A helical minibinder for an Algoriphagus XRE family regulator

The binder covers a largely hydrophobic patch, formed by helices and adjoining loops, near the N-terminus of an Algoriphagus XRE family transcriptional regulator with a cupin sensor. All structures and binding effects here are predicted by computer, and none is measured.

Target: MEHEVIVQISNKIKSIRKEKNLTLQDIADRAGVTKGLISQIENSRTIPSLLVLIQIIQALEVDLDSFFAELSRYSQETKIIVQRKSDYERFEKEPASGYEYFRIFTKKMGQSTIDIVLLEIQPGSTRDFVQTEAFEYKFIISGSVKYVFRDQEIVLNAGDSLLFDGRLEHNPVNEGEVPVQMLVVYFFEQKR

Starting binder: MSEEAEELFEELYEASKNKDDLAKIIYEFVKYYYDLAKSGDGDFVTEEDLIKVMKRFLKILKNQ

Modelled complex:
Amino acid sequence: MEHEVIVQISNKIKSIRKEKNLTLQDIADRAGVTKGLISQIENSRTIPSLLVLIQIIQALEVDLDSFFAELSRYSQETKIIVQRKSDYERFEKEPASGYEYFRIFTKKMGQSTIDIVLLEIQPGSTRDFVQTEAFEYKFIISGSVKYVFRDQEIVLNAGDSLLFDGRLEHNPVNEGEVPVQMLVVYFFEQKR
Amino acid sequence: MSEEAEELFEELYEASKNKDDLAKIIYEFVKYYYDLAKSGDGDFVTEEDLIKVMKRFLKILKNQ
Repeated sequence: MEHEVIVQISNKIKSIRKEKNLTLQDIADRAGVTKGLISQIENSRTIPSLLVLIQIIQALEVDLDSFFAELSRYSQETKIIVQRKSDYERFEKEPASGYEYFRIFTKKMGQSTIDIVLLEIQPGSTRDFVQTEAFEYKFIISGSVKYVFRDQEIVLNAGDSLLFDGRLEHNPVNEGEVPVQMLVVYFFEQKR
Repeated sequence: MSEEAEELFEELYEASKNKDDLAKIIYEFVKYYYDLAKSGDGDFVTEEDLIKVMKRFLKILKNQ
């Protein structure tokens, strides 16, 4: 924690470089250092001298005042996140017809990562049991879903919720005639 | 450490305490390298560079 601010600065350097479409070599040339050193600094694998750090920040074409103001503003922007439905990102979690996943957002919070997803399950959809290295919270928005575990089945209706260890083999099944929509929150914990 | 460096760091602390997130980030950044300079680890920071940086950040903090 004593050097947390240096890690935050290193991450911001990487972010600005990528935003401006600058290569490691571009920054290295401007700062008068090797691209290997830039890479190590950006990934918090080495601590730069004060002079080198200032030169790298200047190589991003951002003055020192603006860099720290942006760092402060970036920290506040992560405190409030708005995700509009039109910006949800469809993805394939598993090769199963009728199971449609839409990522709302993913956020790292300390040693945990939270992944928030909208899941839609079409009537009659089937798939094999699945496992996830995360705790899973489910809130049923609409429809009726049956969660099948190895030793029990649990029926959930709109407004019901379920929290379970995703490492248990499980499968949500839509035996109804309308689509099921549910909010899914995955809690991924950092190993050890 | 010179009297100038010590006085600037104390002034920076006073200008940044109980202030917003920007002031806190600036103070922690400067403190990291100040402590390295104070311990005699000149490979990471010179006193001359540290004085320049503290003067610049004091100006920023006082203009808020």

The binder's second helix lies along target V5, I6, I9, L53 and F68. A loop then passes target I47 and L50, and the third helix reaches target L64 and D65. Replacements are always in the binder, and each mutant is compared with the parent, the best design so far.

Problem: Binder D21, in the second helix, grazes target S72 and Q76. What is D21P likely to do to binding?

Solution: Likely enhance it greatly, and this mutant becomes the parent. Proline rests against target Q76, and its rigid ring may steady the start of the helix.

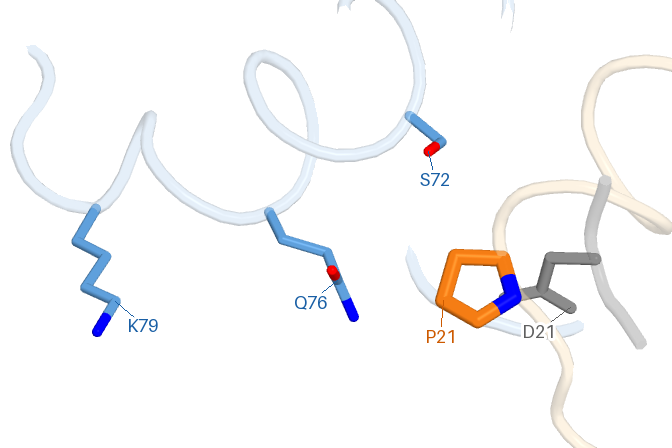
D21P near target S72, Q76 and K79, with the old side chain gray, the new one orange and target residues blue. Throughout, dashed lines are the polar contacts of just the one model drawn; the description keeps to bonds found in a majority of the models.

Problem: Binder R56, in the third helix, leans on target L64. Is R56K predicted to strengthen binding?

Solution: No, it stays about the same, and so does the parent. Lysine also reaches target L64, probably because it offers a similar hydrocarbon stem.

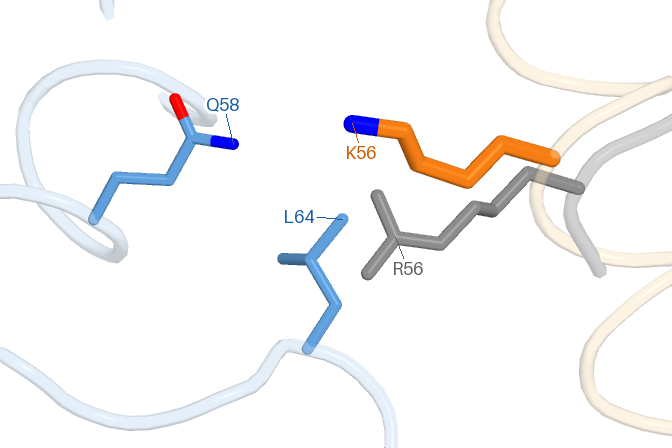
R56K with target Q58 and L64.

Problem: Binder P21 touches target Q76, binder K24 has no lasting contact, and binder F29 nestles among target I6, I9, L50, L53 and F68. Indicate whether P21A, K24R and F29Y together raise, lower or preserve predicted binding.

Solution: They lower it sharply and are dropped. No reliable bound arrangement emerges. Burying a hydroxyl or losing the proline could be costly, but neither is tested alone.

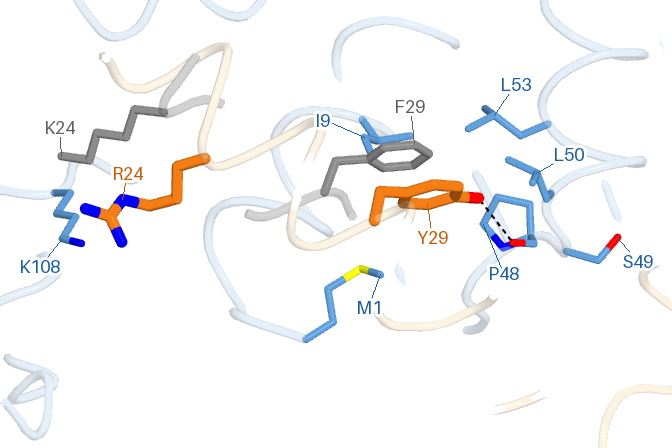
F29Y and K24R, with target residues including I9, L50 and L53.

Problem: Suppose F29H and R56E were introduced, at that same hydrophobic cluster and beside target L64. What would happen to binding?

Solution: It would probably weaken greatly, so the parent stays. The complex cannot be modelled with confidence. Histidine brings polarity to an oily site, and glutamate brings negative charge near target D63 and D65. Either could contribute.

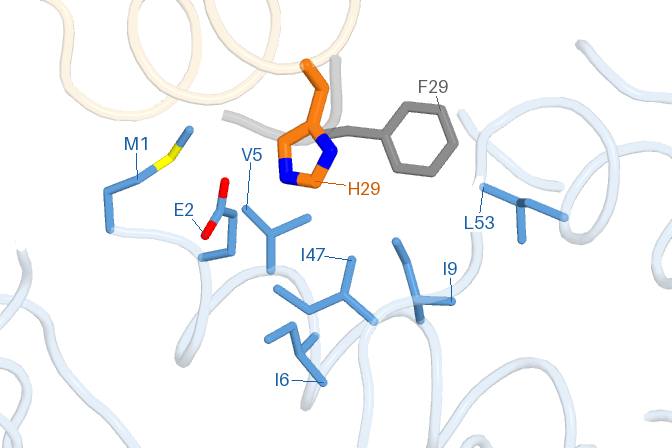
F29H, with target residues including I6, I9 and L53.

Problem: Binder F29 fills the cluster, while binder L50, in the third helix, only brushes target L50. Does F29L with L50I improve predicted binding, or is it a liability?

Solution: The pair is a liability and is discarded. Leucine keeps target I9, L53 and F68 but loses I6 and L50, while the isoleucine remains peripheral. Thinner packing may matter, though the replacements cannot be separated here.

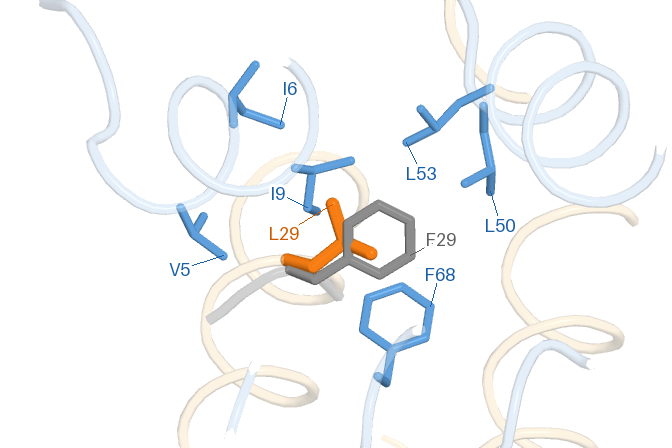
F29L with target V5, I6, I9, L50, L53 and F68.

Problem: Binder K24, in the second helix, has no regular partner on the target. What is K24I likely to do to binding?

Solution: Likely nothing, and it is not kept. Isoleucine finds no partner either.

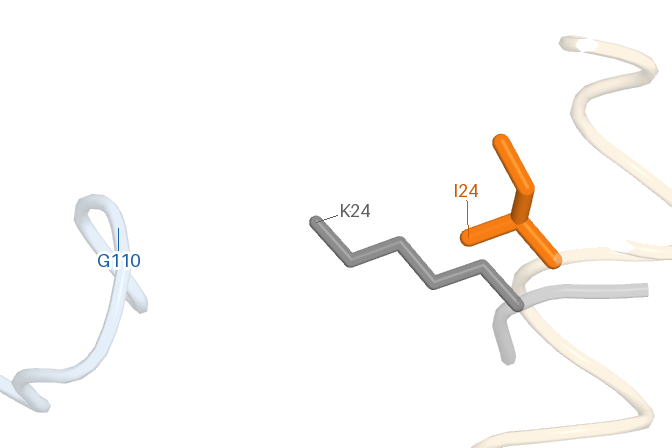
K24I with target G110.

Problem: Binder D43, in the loop, skims target S49. Is D43T predicted to strengthen binding?

Solution: No, it stays about the same, and the parent stands. Threonine makes equally faint contact, suggesting that the charge matters little here.

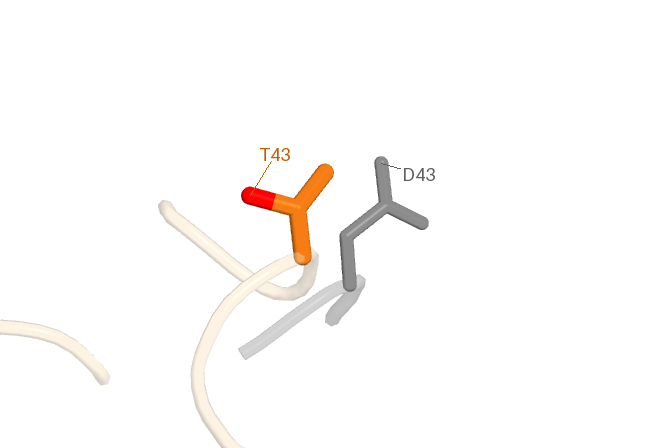
D43T, with no target residue near enough to draw.

Problem: Binder Y32, in the second helix, contacts target H3, I6 and I47. Indicate whether Y32I raises, lowers or preserves predicted binding.

Solution: It raises it, giving a new parent. Isoleucine keeps target H3 and I6, while binder Y33 takes up target I47 and binder L22 settles against target S72. Other contacts lapse, including binder F29 with target I6. The smaller side chain may let the helix seat differently, but the contacts do not clearly explain the gain.

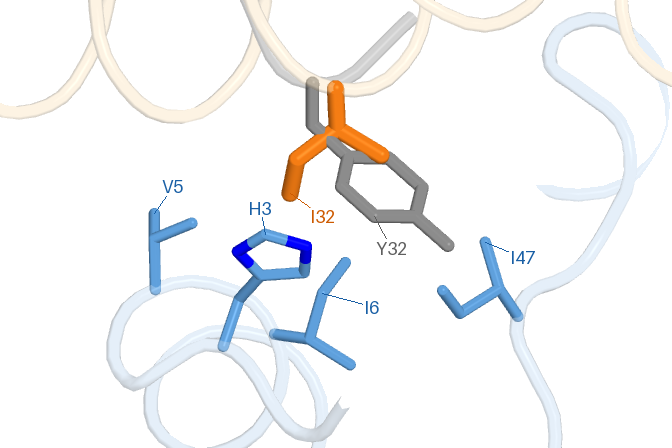
Y32I with target H3, V5, I6 and I47.

Problem: Binder E28, in the second helix, lies against target V5. Suppose E28W were introduced. What would happen to binding?

Solution: It would probably weaken greatly, and the mutant is dropped. Tryptophan leaves target V5 for M1 and E2. Binder K31 gains a salt bridge to target E2, but binder D35 also nears that like charge, and binder I32 loses target H3. The bulky ring seems to disturb the fit at the target's N-terminus.

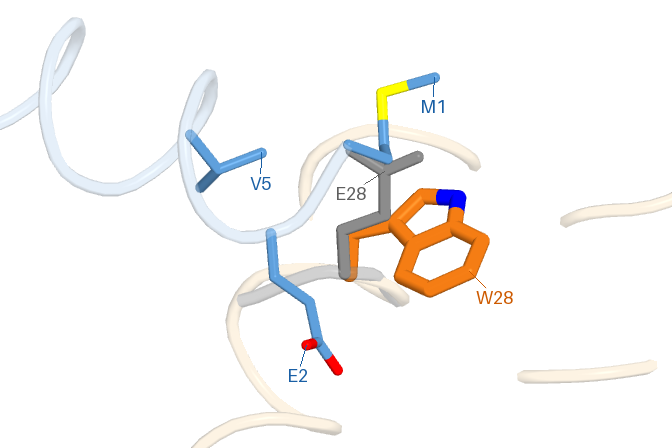
E28W with target M1, E2 and V5.

Problem: Binder I25 touches target V5 and L71, and binder F29 sits in the cluster. Binder Y33 contacts target I47, S49 and L50 and hydrogen-bonds to the backbone of target P48. Does combining I25A, F29M and Y33F improve predicted binding, or is it a liability?

Solution: It is a severe liability and is not kept. No dependable complex is obtained. Alanine removes bulk, methionine removes a ring and phenylalanine lacks the bonding hydroxyl, so several causes are plausible.

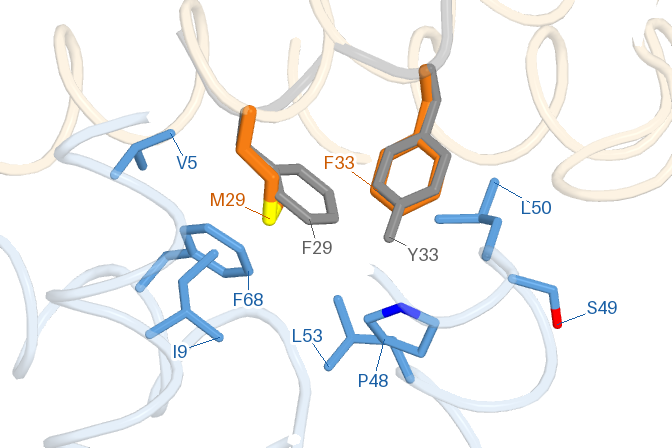
Y33F and F29M laid onto the parent's pose, with target residues including I9, P48, L50 and F68.

Problem: Binder I25 meets target V5 and L71, binder E28 meets target V5, and binder D49, in the third helix, meets target L51. What are I25L, E28D and D49E together likely to do to binding?

Solution: Likely enhance it, and all pass into the new parent. Leucine adds target F68 and S72, aspartate keeps V5, and glutamate only grazes L50 and L51. Leucine's shape may suit this hydrophobic surface better, though the credit belongs to the set.

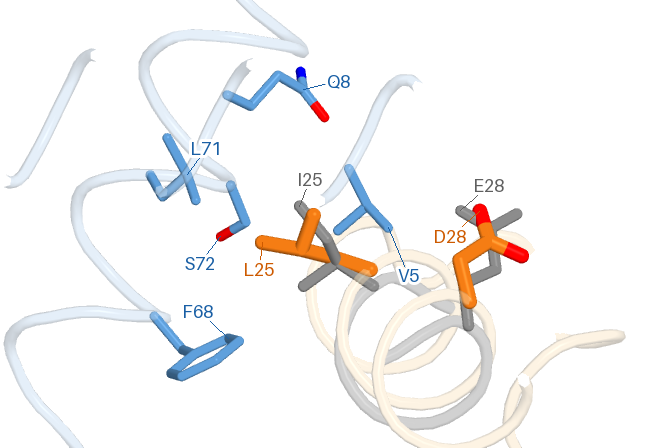
I25L and E28D with target V5, Q8, F68, L71 and S72.

Problem: Binder Y13, in the first helix, makes no lasting target contact, and binder F29 touches target I9, L50, L53 and F68. Is Y13R with F29L predicted to strengthen binding?

Solution: No, it stays about the same, so the parent is retained. Arginine finds no partner. Leucine loses target L50 but may preserve enough hydrophobic contact with the rest.

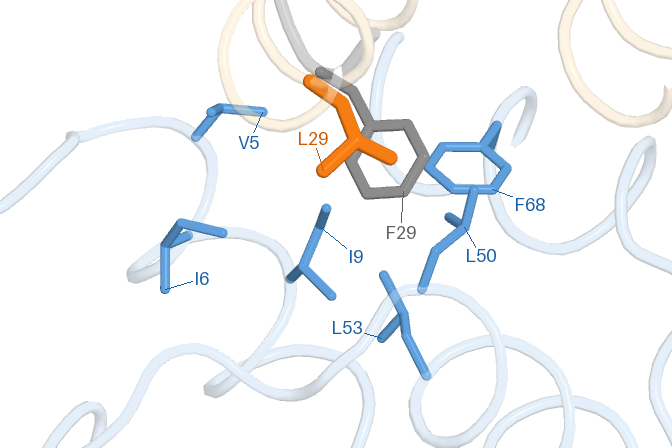
F29L with target V5, I6, I9, L50, L53 and F68.

Problem: Binder Y27, in the second helix, has no steady partner. Binder F44, in the loop, touches target I47 and forms a backbone hydrogen bond with target L50. Indicate whether Y27F and F44M together raise, lower or preserve predicted binding.

Solution: They raise it, and both are carried forward. Methionine keeps those contacts and adds target P48 and S49, perhaps because a flexible chain follows the target's loop more closely. Binder F27 stays off the interface, but an indirect contribution is possible.

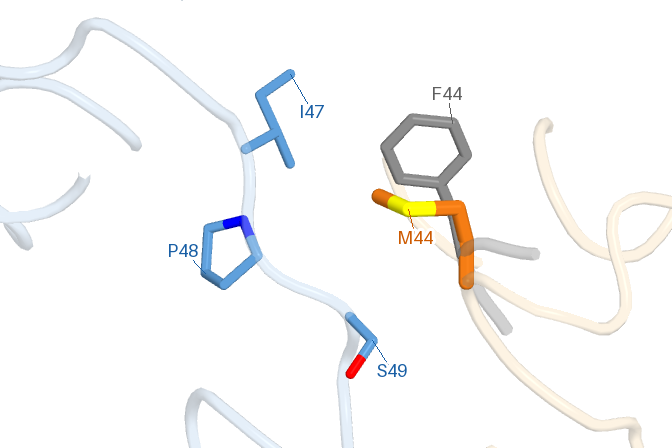
F44M with target I47, P48 and S49.

Problem: Binder V53, in the third helix, rests on target L50. Suppose V53F were introduced. What would happen to binding?

Solution: It would probably weaken, so valine stays. The ring adds target I54 and L64, and binder R56 gains a salt bridge to target D63. These gains do not explain the decline, although the ring may crowd a space suited to something smaller.

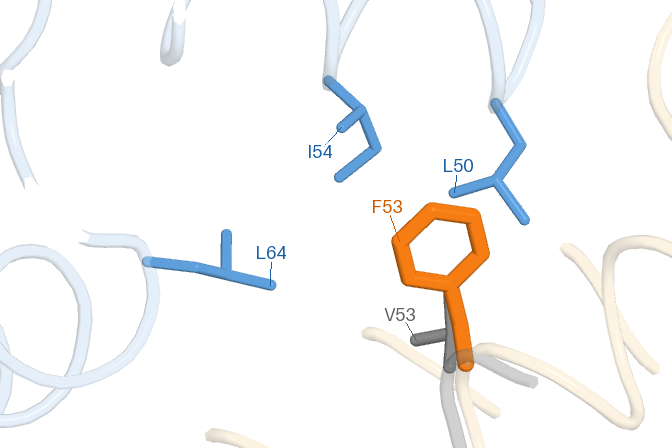
V53F with target L50, I54 and L64.

Problem: Binder F29 still contacts target I9, L50, L53 and F68. Does F29L alone improve predicted binding, or is it a liability?

Solution: Neither; it is neutral, and phenylalanine stays. Leucine again loses only target L50, so a ring seems dispensable in this parent. The earlier decline with F29L may reflect L50I or the different parent.

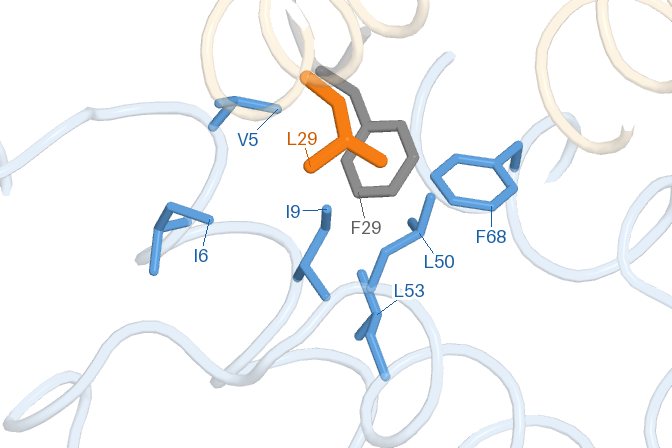
F29L with target V5, I6, I9, L50, L53 and F68.

Problem: Binder K24 remains without a steady target contact. What is K24I likely to do to binding in this parent?

Solution: Likely nothing, and lysine is retained. Isoleucine again has no target surface to cover.

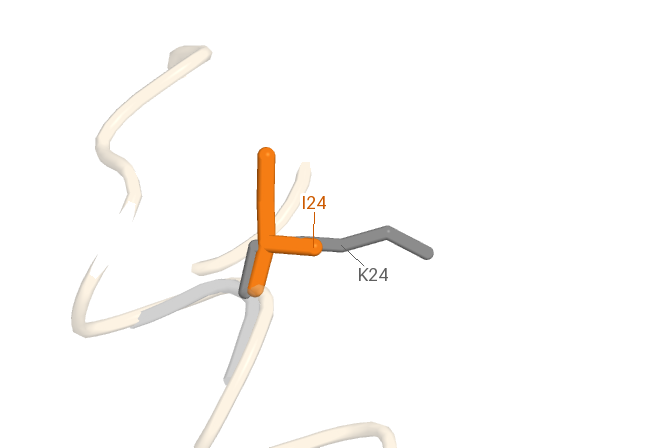
K24I, with no target residue in drawing range.

Problem: In the third helix, binder F57 lies on target L64 and F68, while binder K59 has no regular contact. Is F57M with K59Q predicted to strengthen binding?

Solution: No, it stays about the same, and neither is kept. Methionine holds only target F68, and glutamine finds no partner. Binder I60 picks up target L64 and binder Y33 picks up target L53, which may compensate.

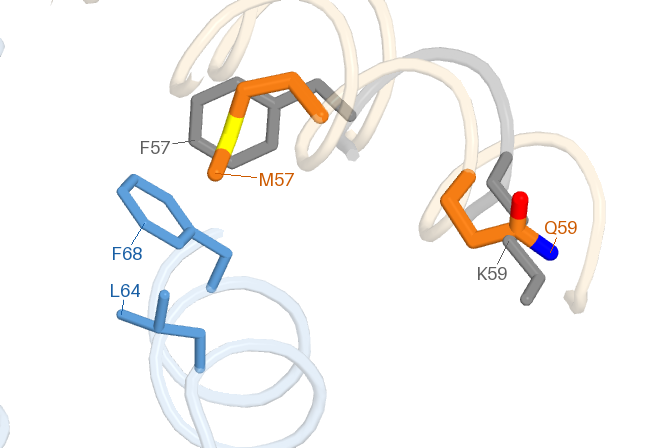
F57M and K59Q with target L64 and F68.

Problem: Binder M54, also in the third helix, makes no lasting target contact. Indicate whether M54Q raises, lowers or preserves predicted binding.

Solution: It preserves it, and the parent is unchanged. Glutamine likewise stays off the interface, which probably explains the tolerance.

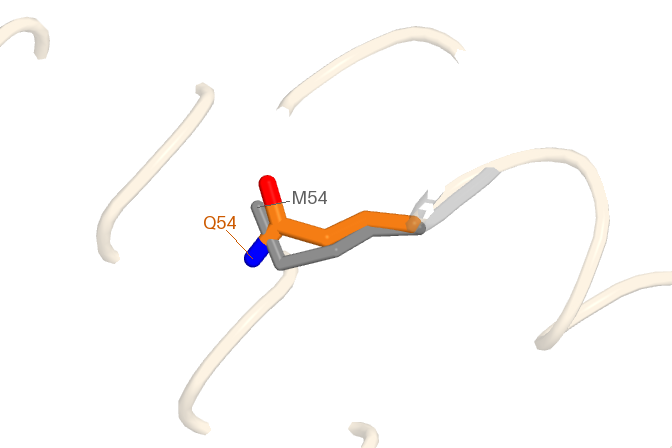
M54Q, with no target residue close enough to show.

The best design carries D21P, I25L, Y27F, E28D, Y32I, F44M and D49E. Its interface is modelled with confidence, and its predicted binding is far better than that of the starting binder.

Final binder: MSEEAEELFEELYEASKNKDPLAKLIFDFVKIYYDLAKSGDGDMVTEEELIKVMKRFLKILKNQ

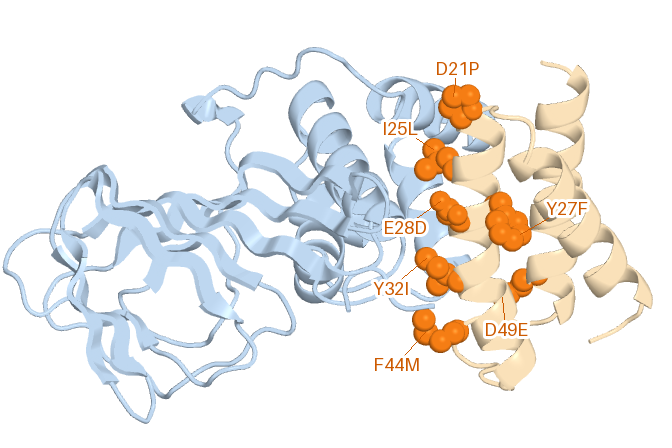
The final complex, with the target pale blue, the binder pale orange and side chains that differ from the start as orange spheres.

The predictions favor hydrophobic cover for target V5, I9, L50, L53 and F68, supplied chiefly by binder L22, L25, F29 and F57. Leucine can serve at binder position 29 in the later parents, and methionine is tolerated at 57 alongside K59Q. At the edges, they favor proline at binder position 21 and isoleucine over tyrosine at 32.

Along the target's loop, the favored design uses binder Y33 to hydrogen-bond to the backbone of target P48, and binder M44 to follow the loop while bonding to the backbone of target L50. Compact binder V53 covers target L50, and arginine or lysine suits binder position 56 beside target L64.

The predictions argue against large rings at binder positions 28 and 53, even when they make new contacts. Polar rings at 29 and an acid at 56 are suspect, though tested only in combination. Replacements at binder positions 24, 43 and 54 offer little predicted gain.